# An antibody Fv against a DUF6471 domain-containing protein

The surface this antibody covers is largely helical, with a row of acidic side chains running beside a hydrophobic patch. It belongs to a DUF6471 domain-containing protein from Gammaproteobacteria. Nothing here has been measured: the structures and the effects of mutations are all computed predictions.

Target sequence: MSQKNHETAHEKTDSTIPSLAADWRQLVQRLLKAEMSKRGTKYQDLSDRLSNIGIHQSADNLRNKVNKGIMGADLLLQIMYVLNMRKIERDDIIDIFTDLGSPLE

Starting Fv: VH: EVQLVESGAEVKKPGSSVKVSCKASGGTFSSYKISWVRQAPGQGLEWMGRINLRFDTAQYAQKFQGRVTITADESTSTAYMELSSLRSEDTAVYYCARVVRKNGVELMDYWGQGTTVTVSS VL: QSALTQPASVSGSLGQSVTISCTGTSSDVRYLSSLSWYQQHPGKAPNLMIYDTNRASGVSNRFSGSKSGNTASLTISGLQAEDEADYYCSSLANSGGFVFGGGTKLTVL

Predicted starting complex, target first:
């Protein structure tokens, strides 16, 4: 199993090796940015849609969380709901990792 | 039905650049993956790189790193491959191909007709 | 010196069967990930025939693919004149890029 953030993945035991966690954060970032771009949704629009269902996140907070690829699973599902995302497929995960040069298959 | 139509043949001098276009019709272009594959006269197929429009990623074969750039214009449903610092060895037919995943297999299901690029002095 | 090794040529008579091999000789392609086979007639673009062991849509059942270990095979039964073409196997490398075999010229005698 690859090491955490400070031990990083895909190299020998060198302390500068990037972790697989960074790759999984890029998955979240790229998936959400792709869905927002497809719909022409900006972060203020996303913030407004979430507010309409009682979820209060500023546009700046959303931008930061999406860019870092780190958020609670509940927020991810809330974003999926207001963007009308139907599903996240296993093949999307595989495609992103393949394109990043770290294929899972 | 998906179709890929490439730009016309090009004659280039060594040291210049070429930019080949690949216009897609059918399907949803914003979700396409497109590979570029070349074939020198009498030689085999050689993969150059791939762009994934949905996730805004591009990957290039090590041989072409630094010389190839693959881009796309979603408003015209057109992908581009630009190869710089041309040499005579870059004389080839350049194909674009749509990449999909079927049953876990990454494959190229639709191909353009090919663009002949000739590099000569 | 492709990482996917194919014979340079194979031949067979009309009505016979031929098999074209594809072997992943480097660690980069040893698993034959996303194995596929393409047919190319002179002057034309490649055409997908087989992905893993499945025929692509519209491909004759005379074409079949198999895979065992680091070697894959394309078998063409009941050879016809139009089968005369170049055949390429392809795999994903560990980097996520495609790799093509060197190609096999099939001559129908």
């Amino acid at each position: 199993m690859s090491q955490k953030n400070h031990e990083t993945a895909h190299e020998k035991t060198d302390s500068t090796i990037p972790s697989l966690a960074a790759d999984w954060r890029q998955l979240v970032q790229r998936l959400l940015k792709a869905e927002m771009s497809k719909r022409g949704t900006k972060y203020q629009d996303l913030s407004d849609r979430l507010s309409n269902i009682g979820i209060h996140q500023s546009a700046d907070n959303l931008r930061n969380k999406v860019n870092k690829g780190i958020m609670g699973a509940d927020l991810l599902l809330q974003i999926m709901y207001v963007l009308n995302m139907r599903k996240i497929e296993r093949d999307d995960i595989i495609d992103i990792f393949t394109d990043l040069g770290s294929p899972l298959e | 039905e998906v179709q890929l139509v490439e730009s016309g043949a090009e004659v280039k001098k060594p040291g210049s650049s070429v930019k080949v276009s690949c216009k897609a019709s059918g399907g949803t272009f914003s979700s396409y993956k497109i590979s570029w594959v070349r074939q020198a006269p009498g030689q085999g197929l050689e993969w150059m790189g791939r762009i994934n429009l949905r996730f805004d990623t591009a990957q290039y074969a090590q041989k072409f790193q630094g010389r190839v750039t693959i881009t796309a214009d979603e408003s015209t449903s057109t992908a581009y491959m630009e190869l710089s610092s041309l040499r005579s060895e870059d004389t080839a037919v350049y194909y674009c191909a749509r990449v999909v995943r079927k049953n876990g297999v990454e494959l190229m299901d639709y191909w353009g007709q090919g663009t002949t690029v000739t590099v000569s002095s | 010196q492709s990482a996917l090794t194919q014979p340079a040529s194979v031949s067979g008579s009309l009505g016979q069967s031929v098999t074209i091999s594809c072997t992943g000789t480097s660690s980069d392609v040893r698993y034959l990930s996303s194995l596929s086979w393409y047919q190319q007639h002179p002057g034309k673009a490649p055409n997908l025939m087989i992905y893993d062991t499945n025929r692509a849509s519209g491909v004759s059942n005379r074409f079949s693919g198999s895979k065992s270990g680091n070697t894959a095979s394309l078998t063409i039964s009941g050879l016809q004149a139009e089968d005369e073409a170049d055949y390429y196997c392809s795999s994903l490398a560990n980097s996520g890029g495609f790799v093509f075999g060197g190609g096999t010229k099939l001559t129908v005698l």

Numbering runs sequentially along each chain and follows no antibody convention. Antibody residues are marked heavy or light. Each design is made from the best one so far, called the template, and is compared with it.

At the start, heavy Phe55 in CDR-H2 lies against target Leu31, Ala34, Asp92 and Ile96. Around it, heavy Lys33, Arg50, Arg54 and Arg101 form salt bridges with the target's acidic residues.

## The rim near target Thr98 and Gly101

The first design carries heavy Gln59→Ser in CDR-H2, and it retains the template's predicted affinity. The glutamine only grazes target Thr98, Asp99 and Gly101, and the shorter serine grazes Asp99 alone. Elsewhere, target Lys38 gains a backbone hydrogen bond with heavy Leu53 and a salt bridge with heavy Glu74, while heavy Arg101 pairs with target Asp91. These additions bring no net benefit, and the template stays.

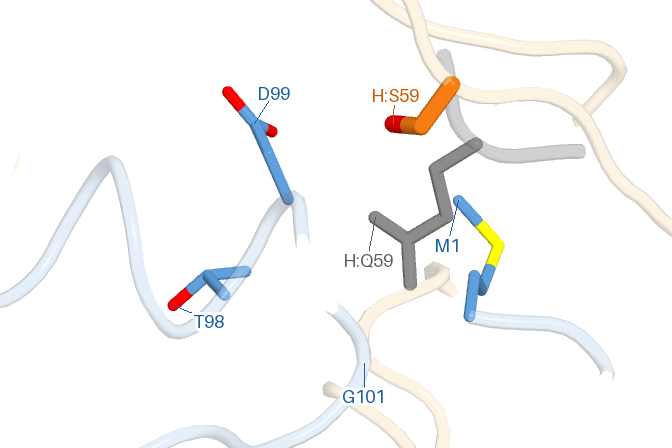
Heavy Gln59→Ser with target Thr98, Asp99 and Gly101, showing the old side chain in gray, the new one in orange and target residues in blue. Here and below, any dashes link polar atoms that lie close in one sampled model; a bond that most other predictions lack is treated as absent in the text.

Predicted affinity for the light Ser95→Glu variant, in CDR-L3, stays about the same. Both side chains merely skim target Thr98, Gly101 and Pro103, none of which offers a charged partner for glutamate. The salt bridge between heavy Arg101 and target Asp91 appears again, but the mutation is not kept.

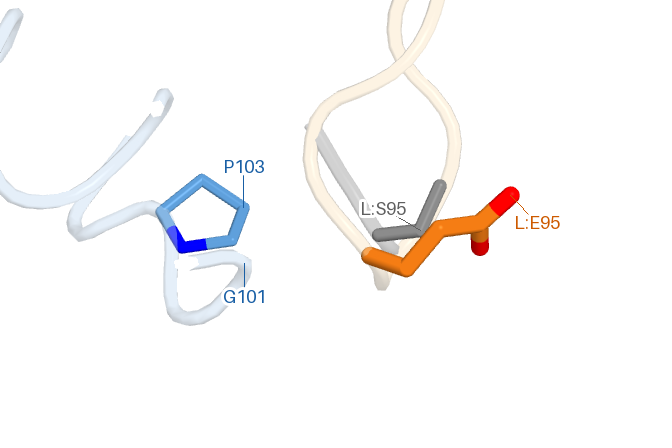
Light Ser95→Glu beside target Gly101 and Pro103.

## The hydrophobic patch and its acidic border

With heavy Arg54→Lys in CDR-H2, the modelled association with the target seems to improve. Arginine forms salt bridges with target Glu35 and Asp92, whereas lysine keeps the positive charge but pairs only with Asp92. Losing a salt bridge does not explain a gain, so the contacts leave the cause open. This design becomes the template.

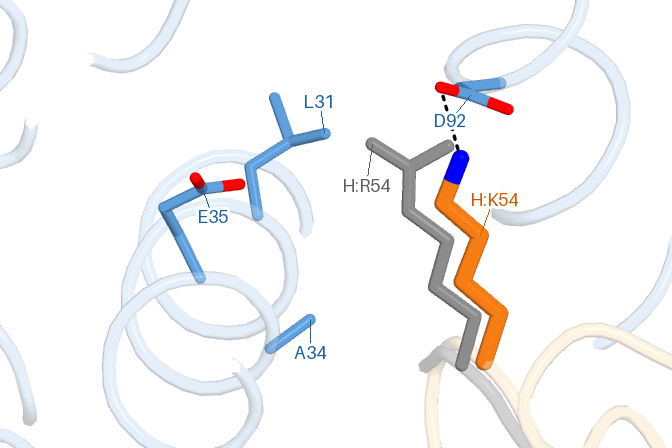
Heavy Arg54→Lys with target Leu31, Ala34, Glu35 and Asp92.

By the model's reckoning, the heavy Thr57→Val variant is about as good a binder as the template. This CDR-H2 threonine rests against target Arg30 and Asp99 and hydrogen-bonds to the latter. Valine has a methyl in place of the hydroxyl, so it gives up that bond, but in a shifted pose it also reaches target Leu100. The new nonpolar contact may offset the lost polar one. The template keeps threonine.

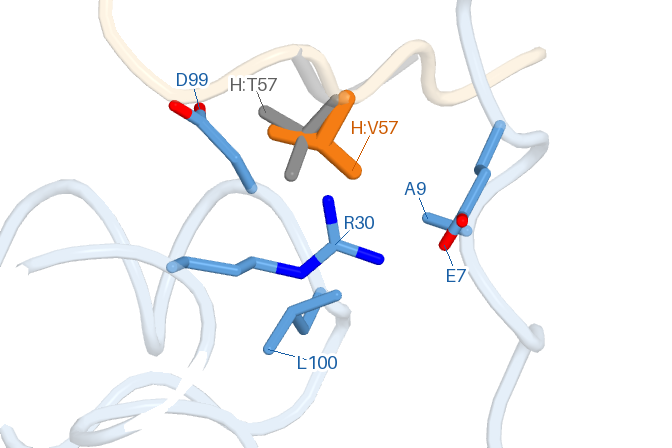
Heavy Thr57→Val with target Arg30, Asp99 and Leu100, the old binder laid onto the new pose.

Heavy Arg101→Leu, in CDR-H3, is predicted to undermine the interaction. Arginine lies along target Asp91 and Ile94 and forms a salt bridge with Asp95, while leucine keeps only the contact with Ile94. The antibody also shifts: heavy Lys33 pairs with target Asp99, heavy Asn52 hydrogen-bonds to target Asp95 and heavy Glu106 meets target Thr98, but heavy Thr57 loses its hydrogen bond to target Asp99. The rearrangement apparently cannot replace what arginine offers this acidic stretch, and the mutation is dropped.

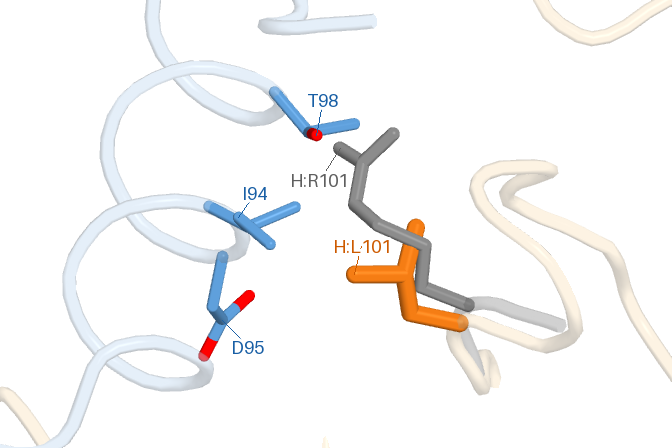
Heavy Arg101→Leu with target Ile94, Asp95 and Thr98, the old binder superimposed on the new pose.

For heavy Phe55→Ile, predicted affinity is greatly diminished relative to the template. Phenylalanine spreads across target Leu31, Ala34, Asp92 and Ile96 and makes a backbone hydrogen bond to target Arg30. With isoleucine, the antibody cannot be placed reliably, so there are no new contacts to read. Both residues are hydrophobic, which suggests that the patch needs the breadth and flat shape of the ring. Phenylalanine stays.

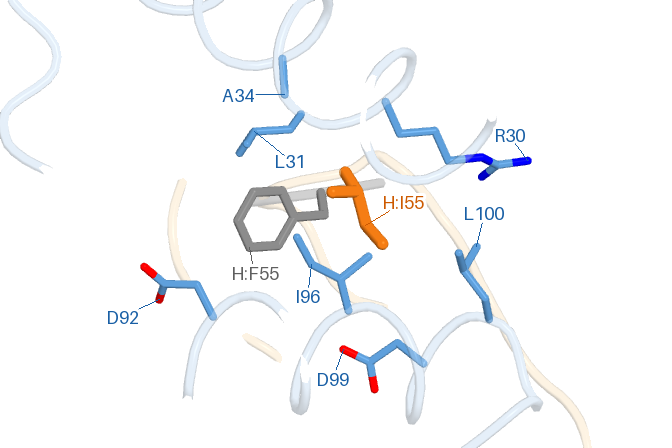
Heavy Phe55→Ile with target Arg30, Leu31, Ala34, Asp92 and Ile96.

Predicted affinity for the heavy Arg101→Lys variant goes down sharply. In place of arginine's contacts with target Asp91, Ile94 and Asp95, the model finds no trustworthy arrangement of the complex. Positive charge alone therefore seems insufficient, and arginine's longer reach and broad guanidinium group may both matter. The contacts do not tell us why lysine costs more than uncharged leucine. The template is unchanged.

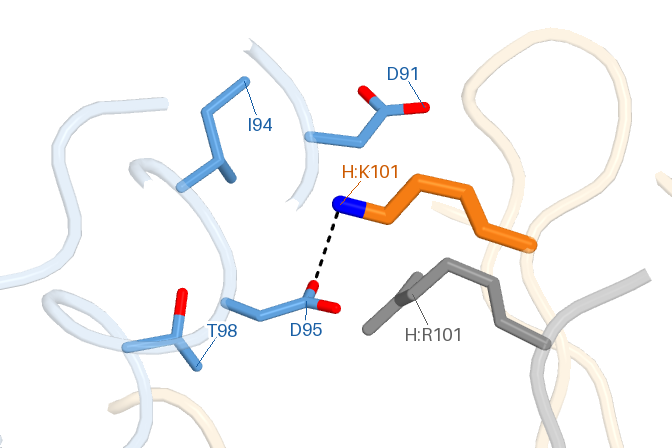
Heavy Arg101→Lys with target Asp91, Ile94, Asp95 and Thr98.

With heavy Thr57→Leu, the computed association appears to strengthen. Leucine gives up threonine's hydrogen bond to target Asp99, still lies against Arg30 and Asp99, and extends to target Ile96 and Leu100. Recall that valine reaches Leu100 but not Ile96, and only breaks even. The longer side chain probably covers enough of the hydrophobic patch to outweigh the missing bond. The new template carries heavy Lys54 and Leu57.

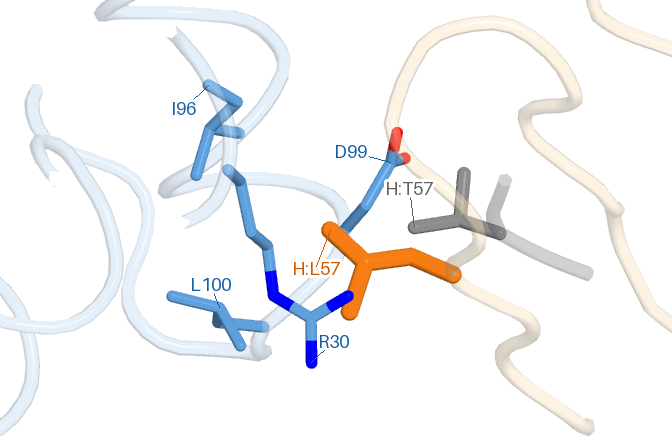
Heavy Thr57→Leu among target Arg30, Ile96, Asp99 and Leu100.

## Along target Asp92, Asp95 and Asp99

The model rates the heavy Gln59→Ala variant about level with the template. Glutamine's glancing contacts with target Thr98, Asp99 and Gly101 shrink to a faint one with Asp99, just as they do with serine. The two designs together suggest that this side chain contributes little. Alanine is not carried forward.

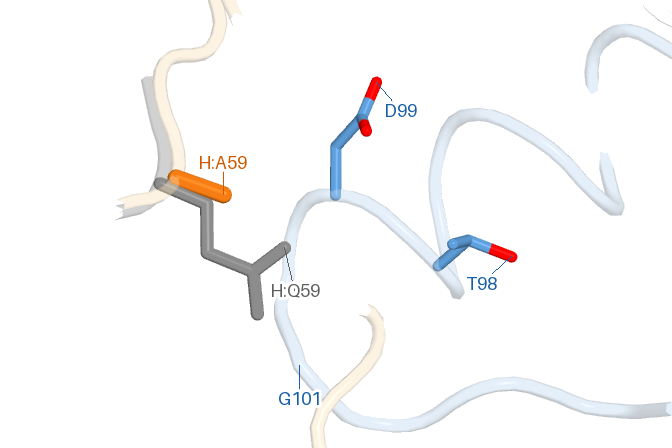
Heavy Gln59→Ala near target Thr98, Asp99 and Gly101.

Heavy Lys54→Arg, which restores the starting residue, is expected to weaken the interaction. Arginine adds a salt bridge with target Glu35 to the one with Asp92, but the pose moves. Heavy Lys33 now presses on target Asp95 and pairs with Asp99, and heavy Asn52 hydrogen-bonds to target Asp95. Meanwhile heavy Arg101 loses its contact with target Asp91 and its salt bridge with Asp95.

Those losses may contribute here, although the earlier comparison at this position favors lysine without them. In both backgrounds, an extra salt bridge is a poor guide to the outcome. Lysine stays.

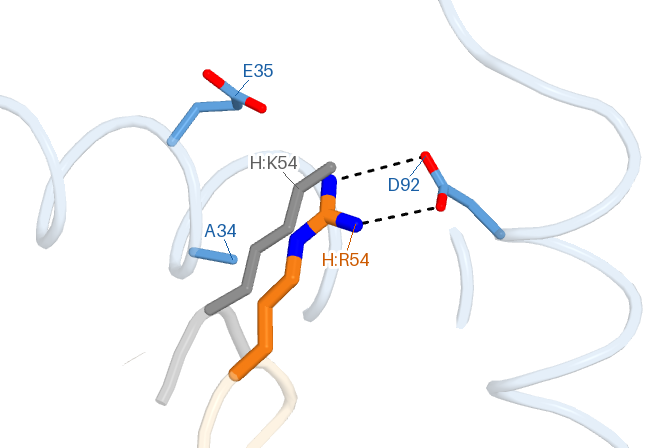
Heavy Lys54→Arg with target Ala34, Glu35 and Asp92.

For heavy Glu106→Leu in CDR-H3, predicted affinity is improved over the template. Glutamate holds a negative charge close to target Asp95 and Asp99. Leucine only brushes target Asp95 and Thr98, and heavy Lys33 now settles against target Asp95. Since leucine itself touches so little, the gain probably comes mostly from relieving repulsion. Heavy Leu106 joins Lys54 and Leu57 in the template.

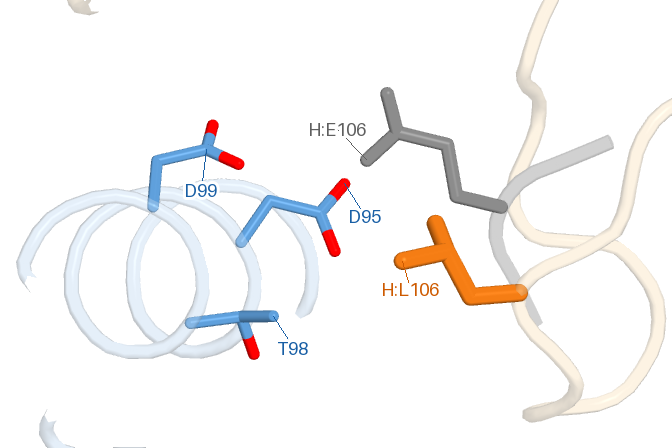
Heavy Glu106→Leu with target Asp95, Thr98 and Asp99.

## Around target Arg30, Thr98 and Asp99

Predicted affinity for the heavy Asp56→Ala variant is essentially unchanged. Either residue at this CDR-H2 position makes a backbone hydrogen bond to target Arg30. A main-chain bond does not require a carboxylate, which is presumably why alanine serves equally well. The template keeps aspartate.

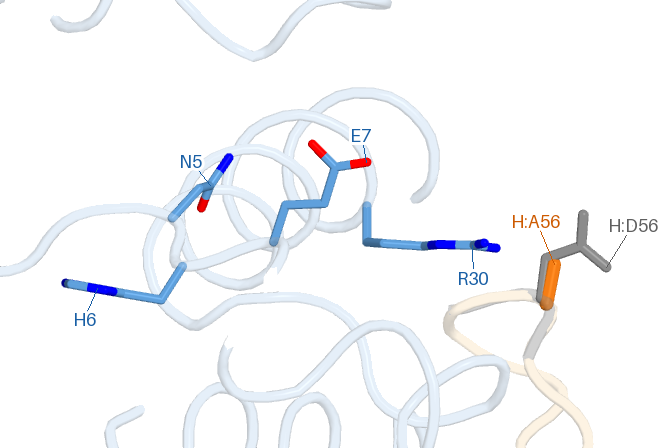
Heavy Asp56→Ala with target Asn5, His6, Glu7 and Arg30.

With heavy Asn52→Met, also in CDR-H2, the modelled association seems to deteriorate severely. Asparagine sits against target Asp99 and hydrogen-bonds to it. Methionine cannot donate that bond and lies instead on target Asp95 and Ile96. Heavy Phe55 and Asp56 lose their backbone hydrogen bonds to target Arg30, and the phenylalanine no longer rests against it.

New contacts form between heavy Lys54 and target Asp92 and between heavy Gln59 and target Asp99, along with a backbone hydrogen bond from heavy Leu53 to target Lys38, but they do not compensate. The small polar asparagine likely helps seat the whole loop, and it is kept.

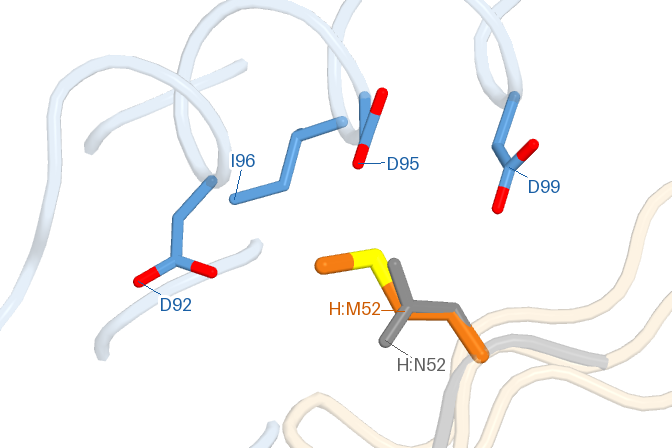
Heavy Asn52→Met with target Asp92, Asp95, Ile96 and Asp99, the old binder laid onto the new pose.

By the model's estimate, the light Leu92→Val variant binds about as well as the template. This CDR-L3 residue makes only marginal contact with target Thr98 before and after, so shortening it seems to remove little from the interface. The mutation is not adopted.

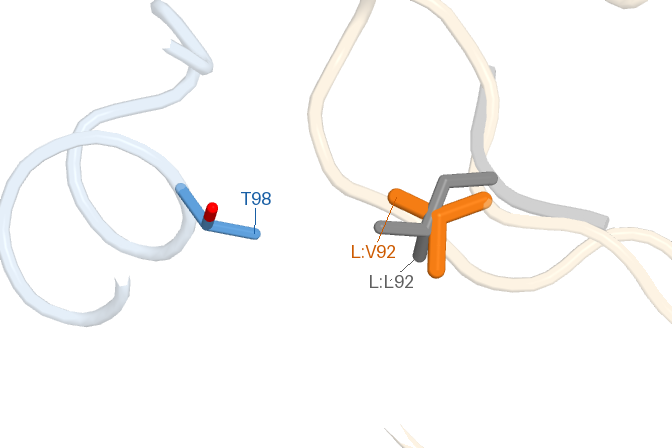
Light Leu92→Val beside target Thr98.

Due to heavy Leu57→Asp, the predicted interaction is badly undermined. Aspartate still touches target Arg30 and Asp99 and even forms a salt bridge with Arg30. However, it abandons target Ile96 and Leu100 and brings a negative charge close to Asp99. Heavy Phe55 and Asp56 again lose their backbone hydrogen bonds to target Arg30, and the phenylalanine loses its packing there too. Repulsion, lost hydrophobic contact and a loosened loop plausibly outweigh the new ion pair. Leucine stays.

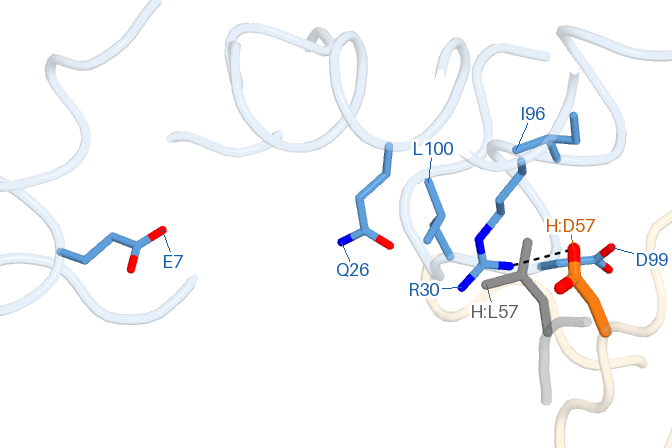
Heavy Leu57→Asp with target Arg30, Ile96, Asp99 and Leu100.

For heavy Ile51→Leu, the template's predicted affinity is retained. Although the position belongs to CDR-H2, neither side chain makes lasting contact with the target. Exchanging these hydrophobic isomers probably leaves the binding surface much as it is, and the template keeps isoleucine.

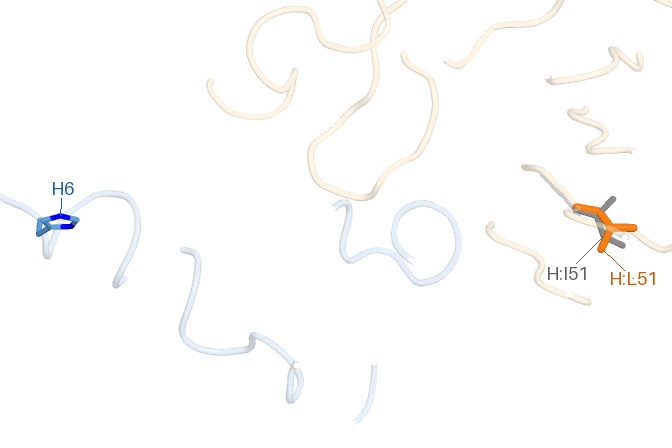
Heavy Ile51→Leu with target His6.

## The interface as a whole

The best design overall carries heavy Arg54→Lys/Thr57→Leu/Glu106→Leu and an unchanged light chain. It is predicted to bind far better than the starting Fv, and its interface is modelled with confidence.

Final Fv: VH: EVQLVESGAEVKKPGSSVKVSCKASGGTFSSYKISWVRQAPGQGLEWMGRINLKFDLAQYAQKFQGRVTITADESTSTAYMELSSLRSEDTAVYYCARVVRKNGVLLMDYWGQGTTVTVSS VL: QSALTQPASVSGSLGQSVTISCTGTSSDVRYLSSLSWYQQHPGKAPNLMIYDTNRASGVSNRFSGSKSGNTASLTISGLQAEDEADYYCSSLANSGGFVFGGGTKLTVL

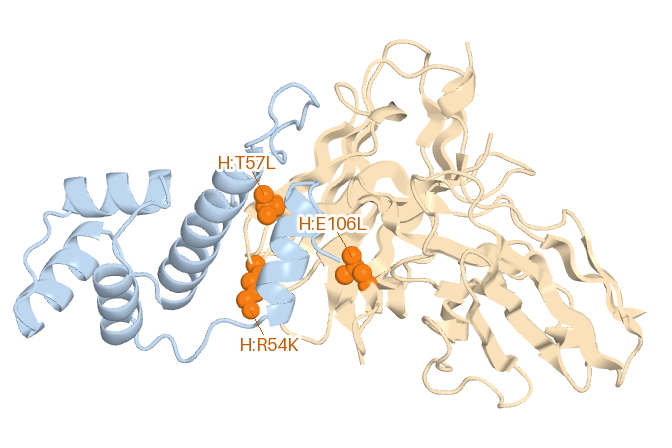
The final complex, with the target in pale blue, the binder in pale orange and the side chains that differ from the start as orange spheres.

The predictions favor a binder that covers the target's hydrophobic patch with well-fitting nonpolar side chains. That means an aromatic ring at heavy 55, over target Leu31, Ala34 and Ile96, and a leucine at heavy 57, long enough to reach both Ile96 and Leu100 of the target. They also favor a small hydrogen-bond donor, asparagine, at heavy 52 facing target Asp99, with the backbone of heavy 55 and 56 bonded to target Arg30.

Along the acidic border, the favored design places positive charges: heavy Lys33 and Arg101 at target Asp95, heavy Arg50 at target Asp99, and heavy Lys54 at target Asp92. Heavy 33 and 50 are not varied, so their roles rest on contacts alone. Where lysine and arginine are compared, they are not interchangeable, with lysine preferred at heavy 54 and arginine strongly preferred at heavy 101. Heavy 51, 56 and 59 and light 92 and 95 tolerate the substitutions tried without benefiting from them.

The predictions argue against acidic side chains at heavy 57 and 106, close to the target's aspartates, and against replacing the ring at heavy 55, the arginine at heavy 101 or the asparagine at heavy 52.